The target is the tail tube protein from Pseudomonadota.

Target sequence: MTSRTSAGTTLAISAGRPATFDAAGFGALTKTLIGEITNVDGDLGRVYNLVTHNPLATRATVKKKGSYNSGSLNLTLAIDEDDAGQIIAEAALKSDADYTFELTLQDGAKRYFMALVMSFPTTVGTVDDITTGTINLEITANDDGDDFVKVAAP

Starting binder sequence: SNYRAGLSPEEKAEVEAAEQILNKKLQKLEAQIVALLKESKGNPEKQQKLKNLIKELQSVMAMRDKIQKSDSGYEDLKEVFKKVKAMQ

Co-folded model of the target and the binder:
């Protein structure tokens, strides 16, 4: 039995890529839980940059959407050198490629996405502190602009 | 990467085949690491095997990274393709 957060939220990682960018493609991958997570925080969602232009021929500002960011997550966890998910996340940190993730929420709803593992620092605390780590994920989009697959709770 | 848009059908097939082989190998290595972790506590021989598997995972990931992010183009990937074929 794999340990879970007190909120029931879990996150799994895979180096594999989904054959299709949908629930079936992501679901078919073998994924490894990242253990000992105590907190998952961040934003899952697309945010566009506003691009503005003020033509000399008009009074109105022209507004357009520019590039976008698909969000980020921060995972706080107790370091466990024997946890397979943490081992794979550390390997992903050393890679320039994004990895596949399955976020399972407390109600069983799932979010599938690809993300870069941007950091995995260890926090060394006082003599009484548990050694913790923080993983930062930056969510990516594929060449077609897909960034998330949402699966409703059963 | 931009280089893939200009490839011949033959060259596209070679890149796609290499990606498929690397992705399958990565999934296999992940499964092996997970399985061995459960059995490795207190066993120095299995702990060494685990260390070797993690190094191999990192090496295979580096090859996939080169295919996916090579700005130098298709010709610079031919050594990767040779290594991938040897993995089969």
């Amino acid at each position: 039995m794999t340990s879970r957060t007190s909120a029931g939220t879990t996150l799994a990682i895979s180096a594999g890529r989904p054959a299709t960018f949908d629930a079936a493609g992501f679901g078919a991958l073998t994924k490894t839980l990242i253990g000992e997570i105590t907190n998952v925080d961040g934003d899952l969602g697309r945010v566009y940059n506003l691009v503005t232009h003020n033509p000399l021929a008009t009074r109105a500002t022209v507004k357009k959407k520019g590039s976008y960011n698909s969000g980020s997550l921060n995972l706080t966890l107790a370091i466990d050198e024997d946890d397979a998910g943490q081992i794979i996340a550390e390997a992903a940190l050393k890679s320039d490629a994004d990895y596949t993730f399955e976020l399972t929420l407390q109600d069983g709803a799932k979010r599938y996405f690809m993300a870069l593992v941007m950091s995995f620092p260890t926090t060394v605390g006082t003599v009484d502190d548990i050694t913790t780590g923080t993983i930062n994920l930056e969510i990516t989009a594929n060449d077609d602009g897909d960034d998330f697959v949402k699966v409703a709770a059963p | 990467s931009n280089y893939r848009a200009g490839l011949s059908p033959e060259e596209k097939a070679e890149v796609e085949a290499a990606e498929q082989i690397l992705n399958k190998k990565l999934q296999k290595l992940e499964a092996q690491i997970v399985a061995l972790l459960k059995e490795s506590k207190g066993n120095p021989e299995k702990q060494q095997k685990l260390k070797n598997l993690i190094k191999e995972l990192q090496s295979v990931m580096a090859m996939r990274d080169k295919i996916q992010k090579s700005d130098s183009g298709y010709e610079d990937l031919k050594e990767v393709f040779k290594k991938v074929k040897a993995m089969q």

All structures and outcomes here come from computational prediction, not measurement, and real binding may differ.

The first variant carried V34I, in the binder's second helix, where valine lay against the target's T32 and A84. It was a poorer predicted binder than the starting sequence. No reliable bound arrangement emerged, so its contacts are unknown, but the spot may lack room for even one more carbon.

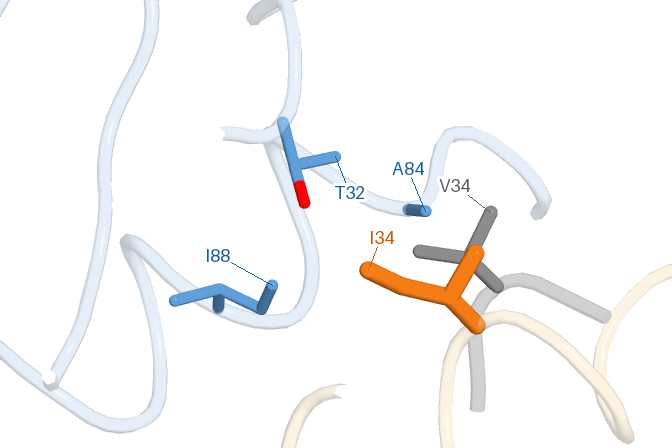
V34I is shown near the target's T32, A84 and I88, with the old side chain gray, the new one orange and target residues blue. Throughout, dashed lines are the polar contacts of just the one model drawn; the text counts only contacts that most of the models share.

L37S, a turn further along that helix, replaced a leucine that touched the target's D82, A84 and I87. Computed binding went up sharply, and this variant became the parent sequence. Serine kept only the contact with A84, while the binder's R64 gained a hydrogen bond to the target's D98 backbone. Removing a bulky, nonpolar group from beside the acidic D82 may have let the binder settle more comfortably.

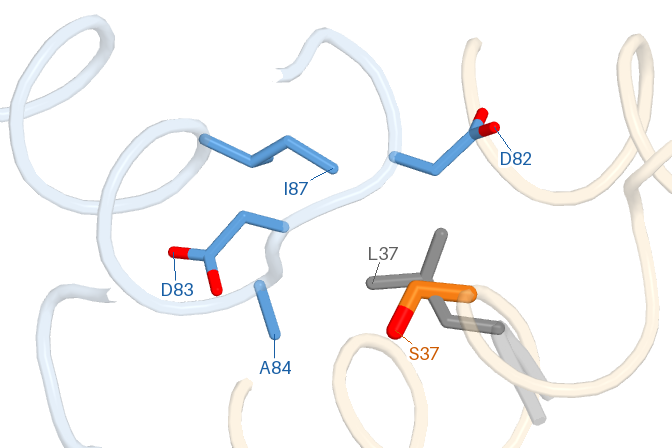
L37S is shown with the target's D82, D83, A84 and I87.

E30V, also in the second helix, removed a glutamate that hydrogen-bonded to the target's S14 and the backbone of A15, and rested against both residues and I88. Predicted binding was greatly reduced. The complex could not be modelled with confidence; valine probably lacks both the reach and the polar tip needed here.

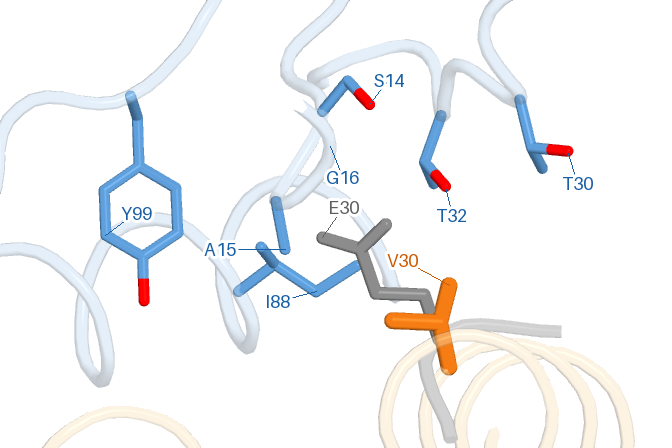
E30V is shown with the target's S14, A15, G16, T30, T32, I88 and Y99.

In the third helix, M61W changed a methionine nestled against the target's A15 and Y99. The mutation was predicted to diminish binding severely and left the binder's placement uncertain. A rigid double ring may not fit a hollow that flexible methionine can follow.

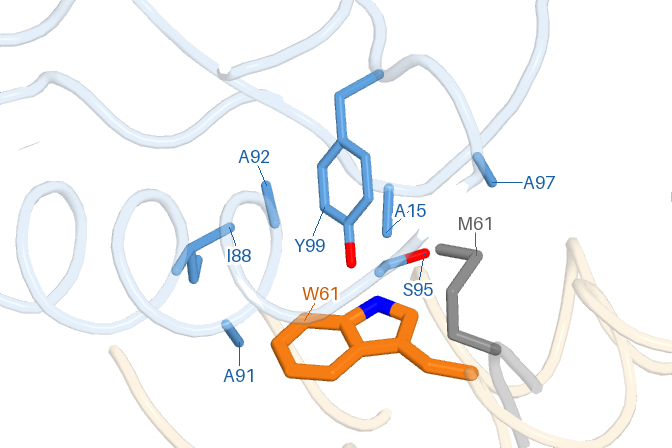
M61W is shown with the target's A15, I88, A91, A92, S95, A97 and Y99.

E30R reversed the charge of the glutamate facing the target's S14, A15 and I88. This variant was a much poorer predicted binder, with no dependable docked structure. Arginine is longer and its side chain cannot accept hydrogen bonds, and either feature could have mattered as much as the charge.

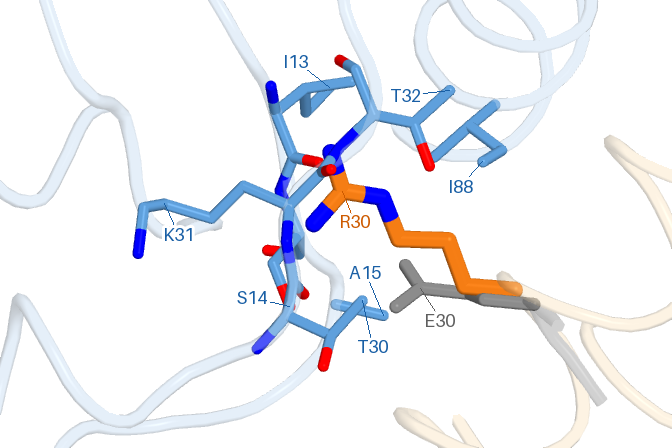
E30R, overlaid on the parent's pose, is shown with target residues including S14, A15 and I88.

S37W put tryptophan in place of the serine touching the target's A84. Computed binding fell steeply, and no convincing complex was obtained. Together with the leucine result, this suggested that position 37 has little room for bulk.

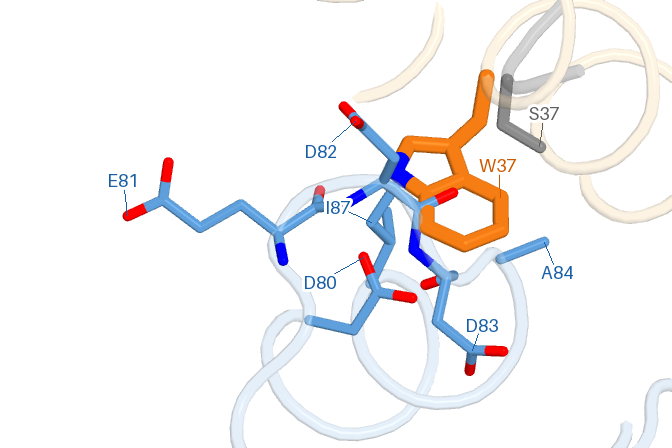
S37W, overlaid on the parent's pose, is shown with target residues including D82, A84 and I87.

L26I altered a second-helix leucine that leaned on the target's A15. It was expected to reduce affinity. Isoleucine still touched A15, but the binder shifted: its L57 met the target's I88, while its N23 lost the target's G16 and R17, and its V34 lost A84. Branching close to the backbone may have pushed the helix out of place.

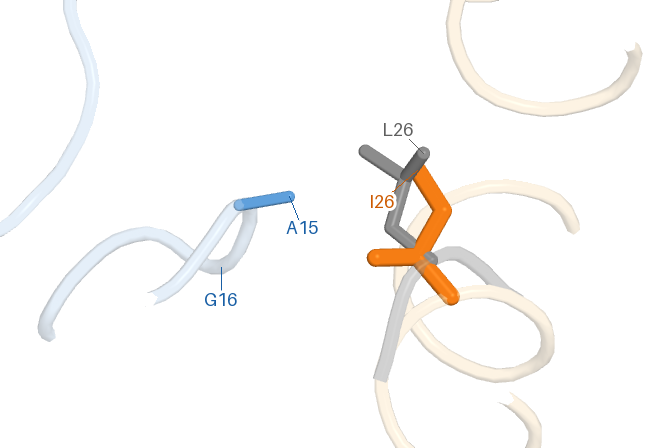
L26I is shown with the target's A15 and G16.

E30N substituted a shorter, neutral amide for the glutamate bonded to the target's S14 and A15. Predicted binding dropped a long way, and the binding geometry was unresolved. Asparagine can form hydrogen bonds, but it may have been too short to reach these partners.

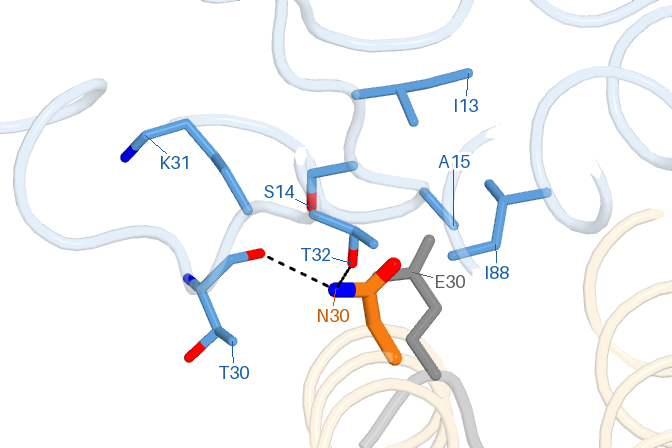
E30N is shown with target residues including I13, S14, A15 and T32.

K69N, in the loop after the third helix, replaced a lysine that formed a salt bridge with the target's D96. The variant was a poorer predicted binder. Asparagine made no lasting contact with the target, so the lost charge pair was the likely cost.

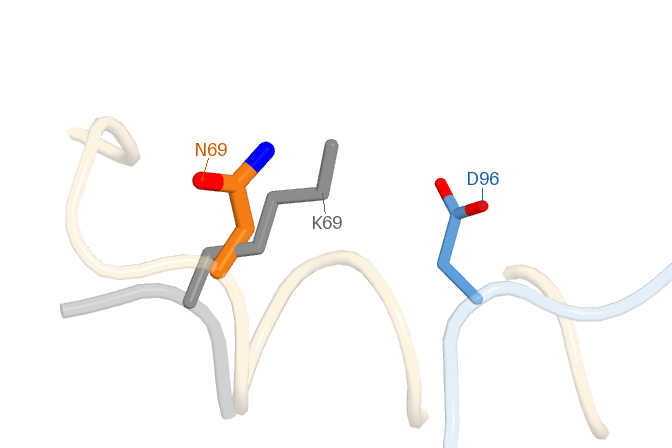
K69N is shown with the target's D96.

Q58T changed a third-helix glutamine that only grazed the target's A91 and K94. Computed binding went down. Threonine made no consistent contact, and although the binder's Q68 picked up the target's R17, its N23 lost G16 and R17 and its R64 lost the bond to the D98 backbone. Threonine is less suited to helices, which might explain these distant effects; the local contacts alone do not.

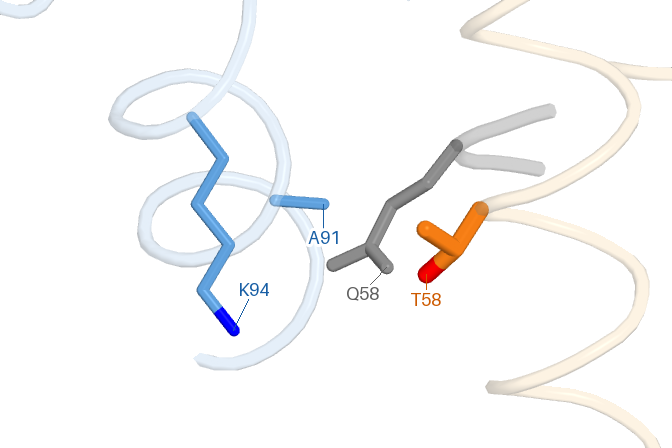
Q58T is shown with the target's A91 and K94.

R64K exchanged a third-helix arginine that hydrogen-bonded to the target backbone at A15 and D98 and lay against the like-charged R17. Predicted binding was reduced. Lysine kept only the A15 bond; the binder's Q68 gained a hydrogen bond to D98, but its K69 lost the salt bridge to D96. Arginine's broad tip can probably span separate backbone sites in a way that lysine's cannot.

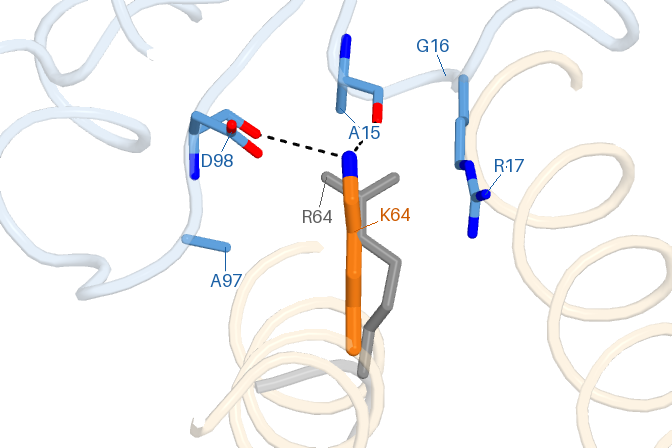
R64K is shown with the target's A15, G16, R17, A97 and D98.

E30Q swapped acid for amide, at the same length, in the side chain contacting the target's S14, A15 and I88. It was predicted to boost binding strongly and joined L37S in the parent sequence. Glutamine hydrogen-bonded to T32 and to the backbones of I13 and A15, while resting on S14 and I88. The binder's Q27 gained contacts with the target's L29 and T30, and its I33 with I88, although its R64 and D65 lost hydrogen bonds to the S95–D98 loop. An amide both donates and accepts hydrogen bonds and avoids the cost of burying a charge, which likely suited this site.

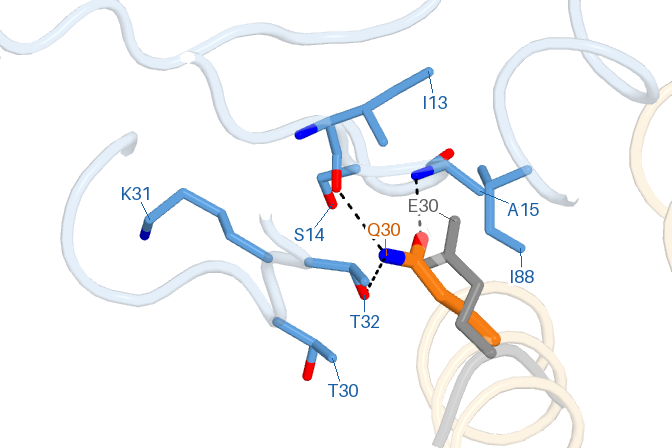
E30Q is shown with target residues including I13, S14, A15, T32 and I88.

K41I, in the loop after the second helix, replaced a lysine lying against the target's D82. Predicted binding was essentially unchanged, and the parent sequence stayed. Isoleucine touched D82 too, suggesting that the positive charge contributed little, even though it had formed a salt bridge in the starting design.

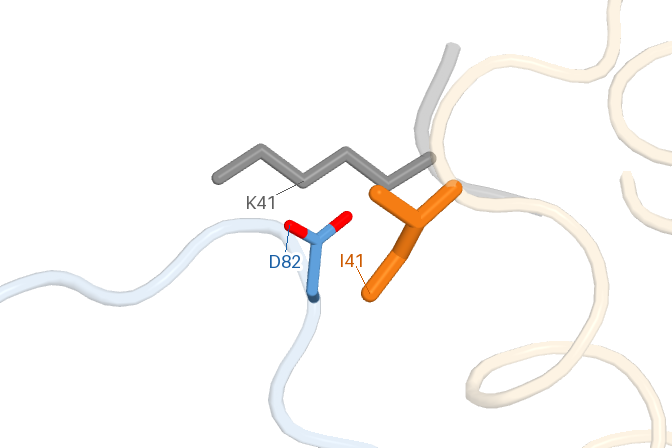
K41I is shown with the target's D82.

Q30H placed a ring where glutamine bonded to the target's I13, A15 and T32. Computed binding held about level, so glutamine was retained. Histidine kept the A15 and T32 hydrogen bonds and lost the one to I13, while touching the target's S14, T30, K31 and I88; the binder's Q27 lost some contact with T30. A neutral histidine can also both donate and accept, which may be why it could stand in.

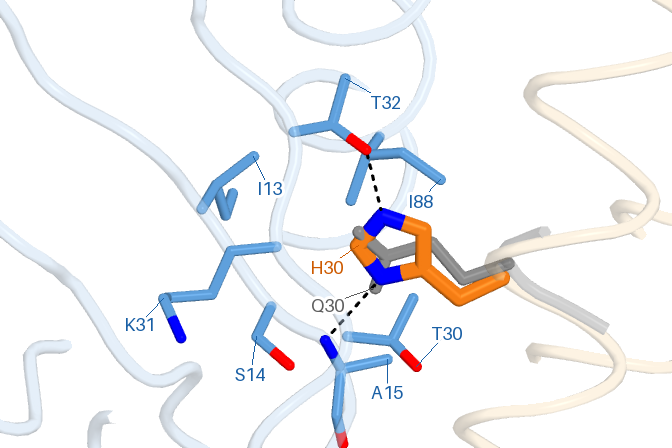
Q30H is shown with target residues including I13, A15, T30, K31 and T32.

K41M gave an uncharged, unbranched chain to the position where lysine met the target's D82. This made no appreciable difference to predicted binding and was not kept. Methionine only brushed D82, further evidence that little depended on this contact.

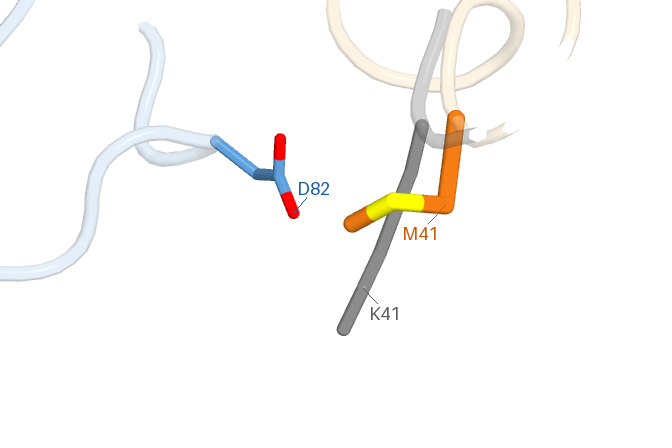
K41M is shown with the target's D82.

L26A shortened a leucine that by now had only a glancing contact with the target's A15. The variant was a better predicted binder and became the parent sequence. Alanine sat against A15, and the binder's R64 regained its hydrogen bond to the D98 backbone and formed a salt bridge with that residue, while its Q58 eased off A91. A small, helix-friendly residue probably allowed a closer approach, in keeping with isoleucine's poor showing.

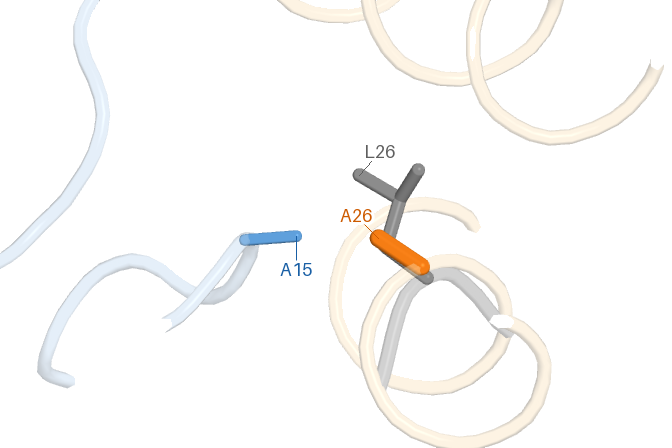
L26A is shown with the target's A15.

Q30H was then made alongside A26, where glutamine still bonded to the target's I13, A15 and T32. Expected affinity stayed about the same, and the parent sequence was kept. Histidine repeated its earlier contacts, with the added touch on the target's T30 and K31 perhaps offsetting the missing I13 bond.

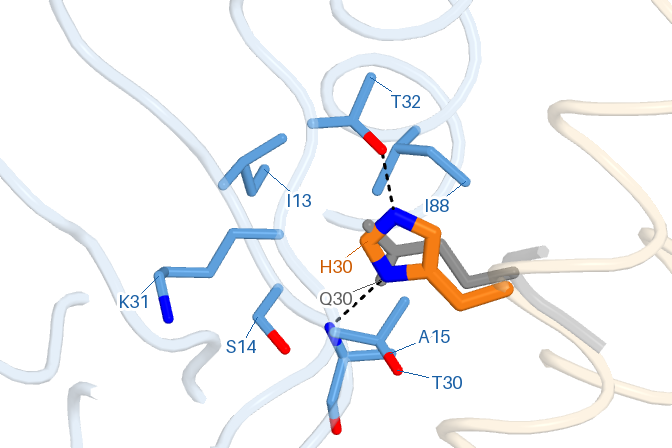
Q30H in the A26 background is shown with target residues including I13, A15, T30, K31 and T32.

S1L changed the binder's N-terminal serine, whose backbone hydrogen-bonded to the target's D143. Predicted binding barely moved, and the mutation was left out. Leucine had no persistent contact, while the binder's Q58 gained one with the target's K94. The terminal bond was probably dispensable.

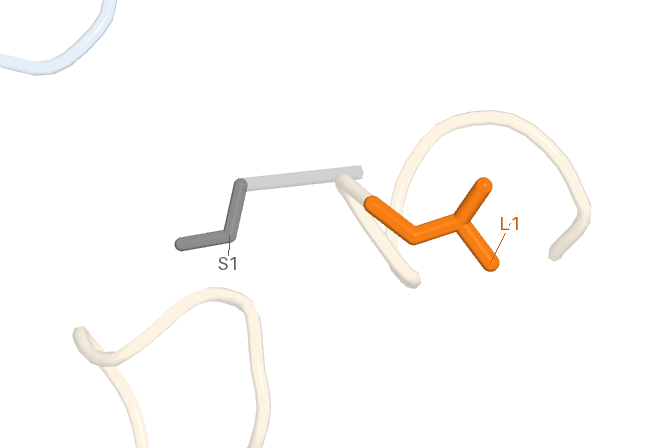
S1L is shown with the old binder overlaid on the new pose and no target residue near enough to draw.

The best design carried L26A, E30Q and L37S. It had a confidently modelled interface and was a far better predicted binder than the starting sequence.

Final binder sequence: SNYRAGLSPEEKAEVEAAEQILNKKAQKLQAQIVALSKESKGNPEKQQKLKNLIKELQSVMAMRDKIQKSDSGYEDLKEVFKKVKAMQ

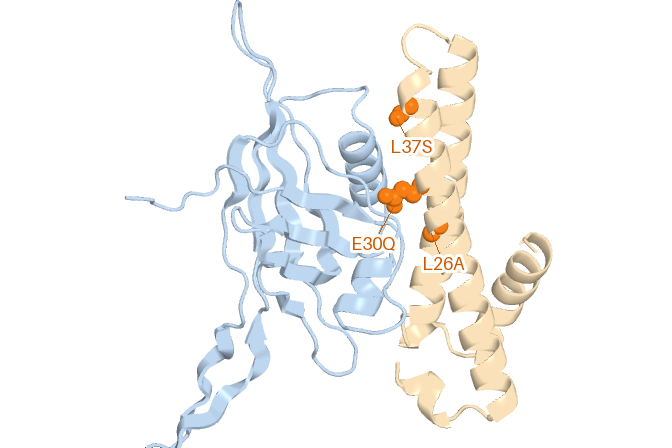
The final complex is shown with the target pale blue, the binder pale orange and the mutated side chains as orange spheres.

For this target, the predictions favor a binder that lays its second and third helices across the I13–R17 segment and the helix bearing A84, I87 and I88. Binder position 30 was central, and did best with a neutral hydrogen-bonding side chain able to reach the target's A15 backbone and T32. Glutamine or histidine served, glutamate was much less favorable, and valine, asparagine and arginine were worse still. Small residues were preferred on either side: alanine at 26, facing A15, and serine at 37, near A84. Nonpolar contacts came from the binder's V34 on T32 and A84 and its M61 on A15 and Y99, and its N23, Q27, I33 and I54 added further contacts but were not varied.

The predictions also favor arginine at binder position 64, bridging the target's A15 and D98, and keeping Q58 and K69, although the latter's salt bridge was absent from the final model. Positions 1 and 41 tolerated the changes tried. They argue against bulk at 37, enlarging V34 or M61, and residues that branch near the backbone at 26, 30 or 58.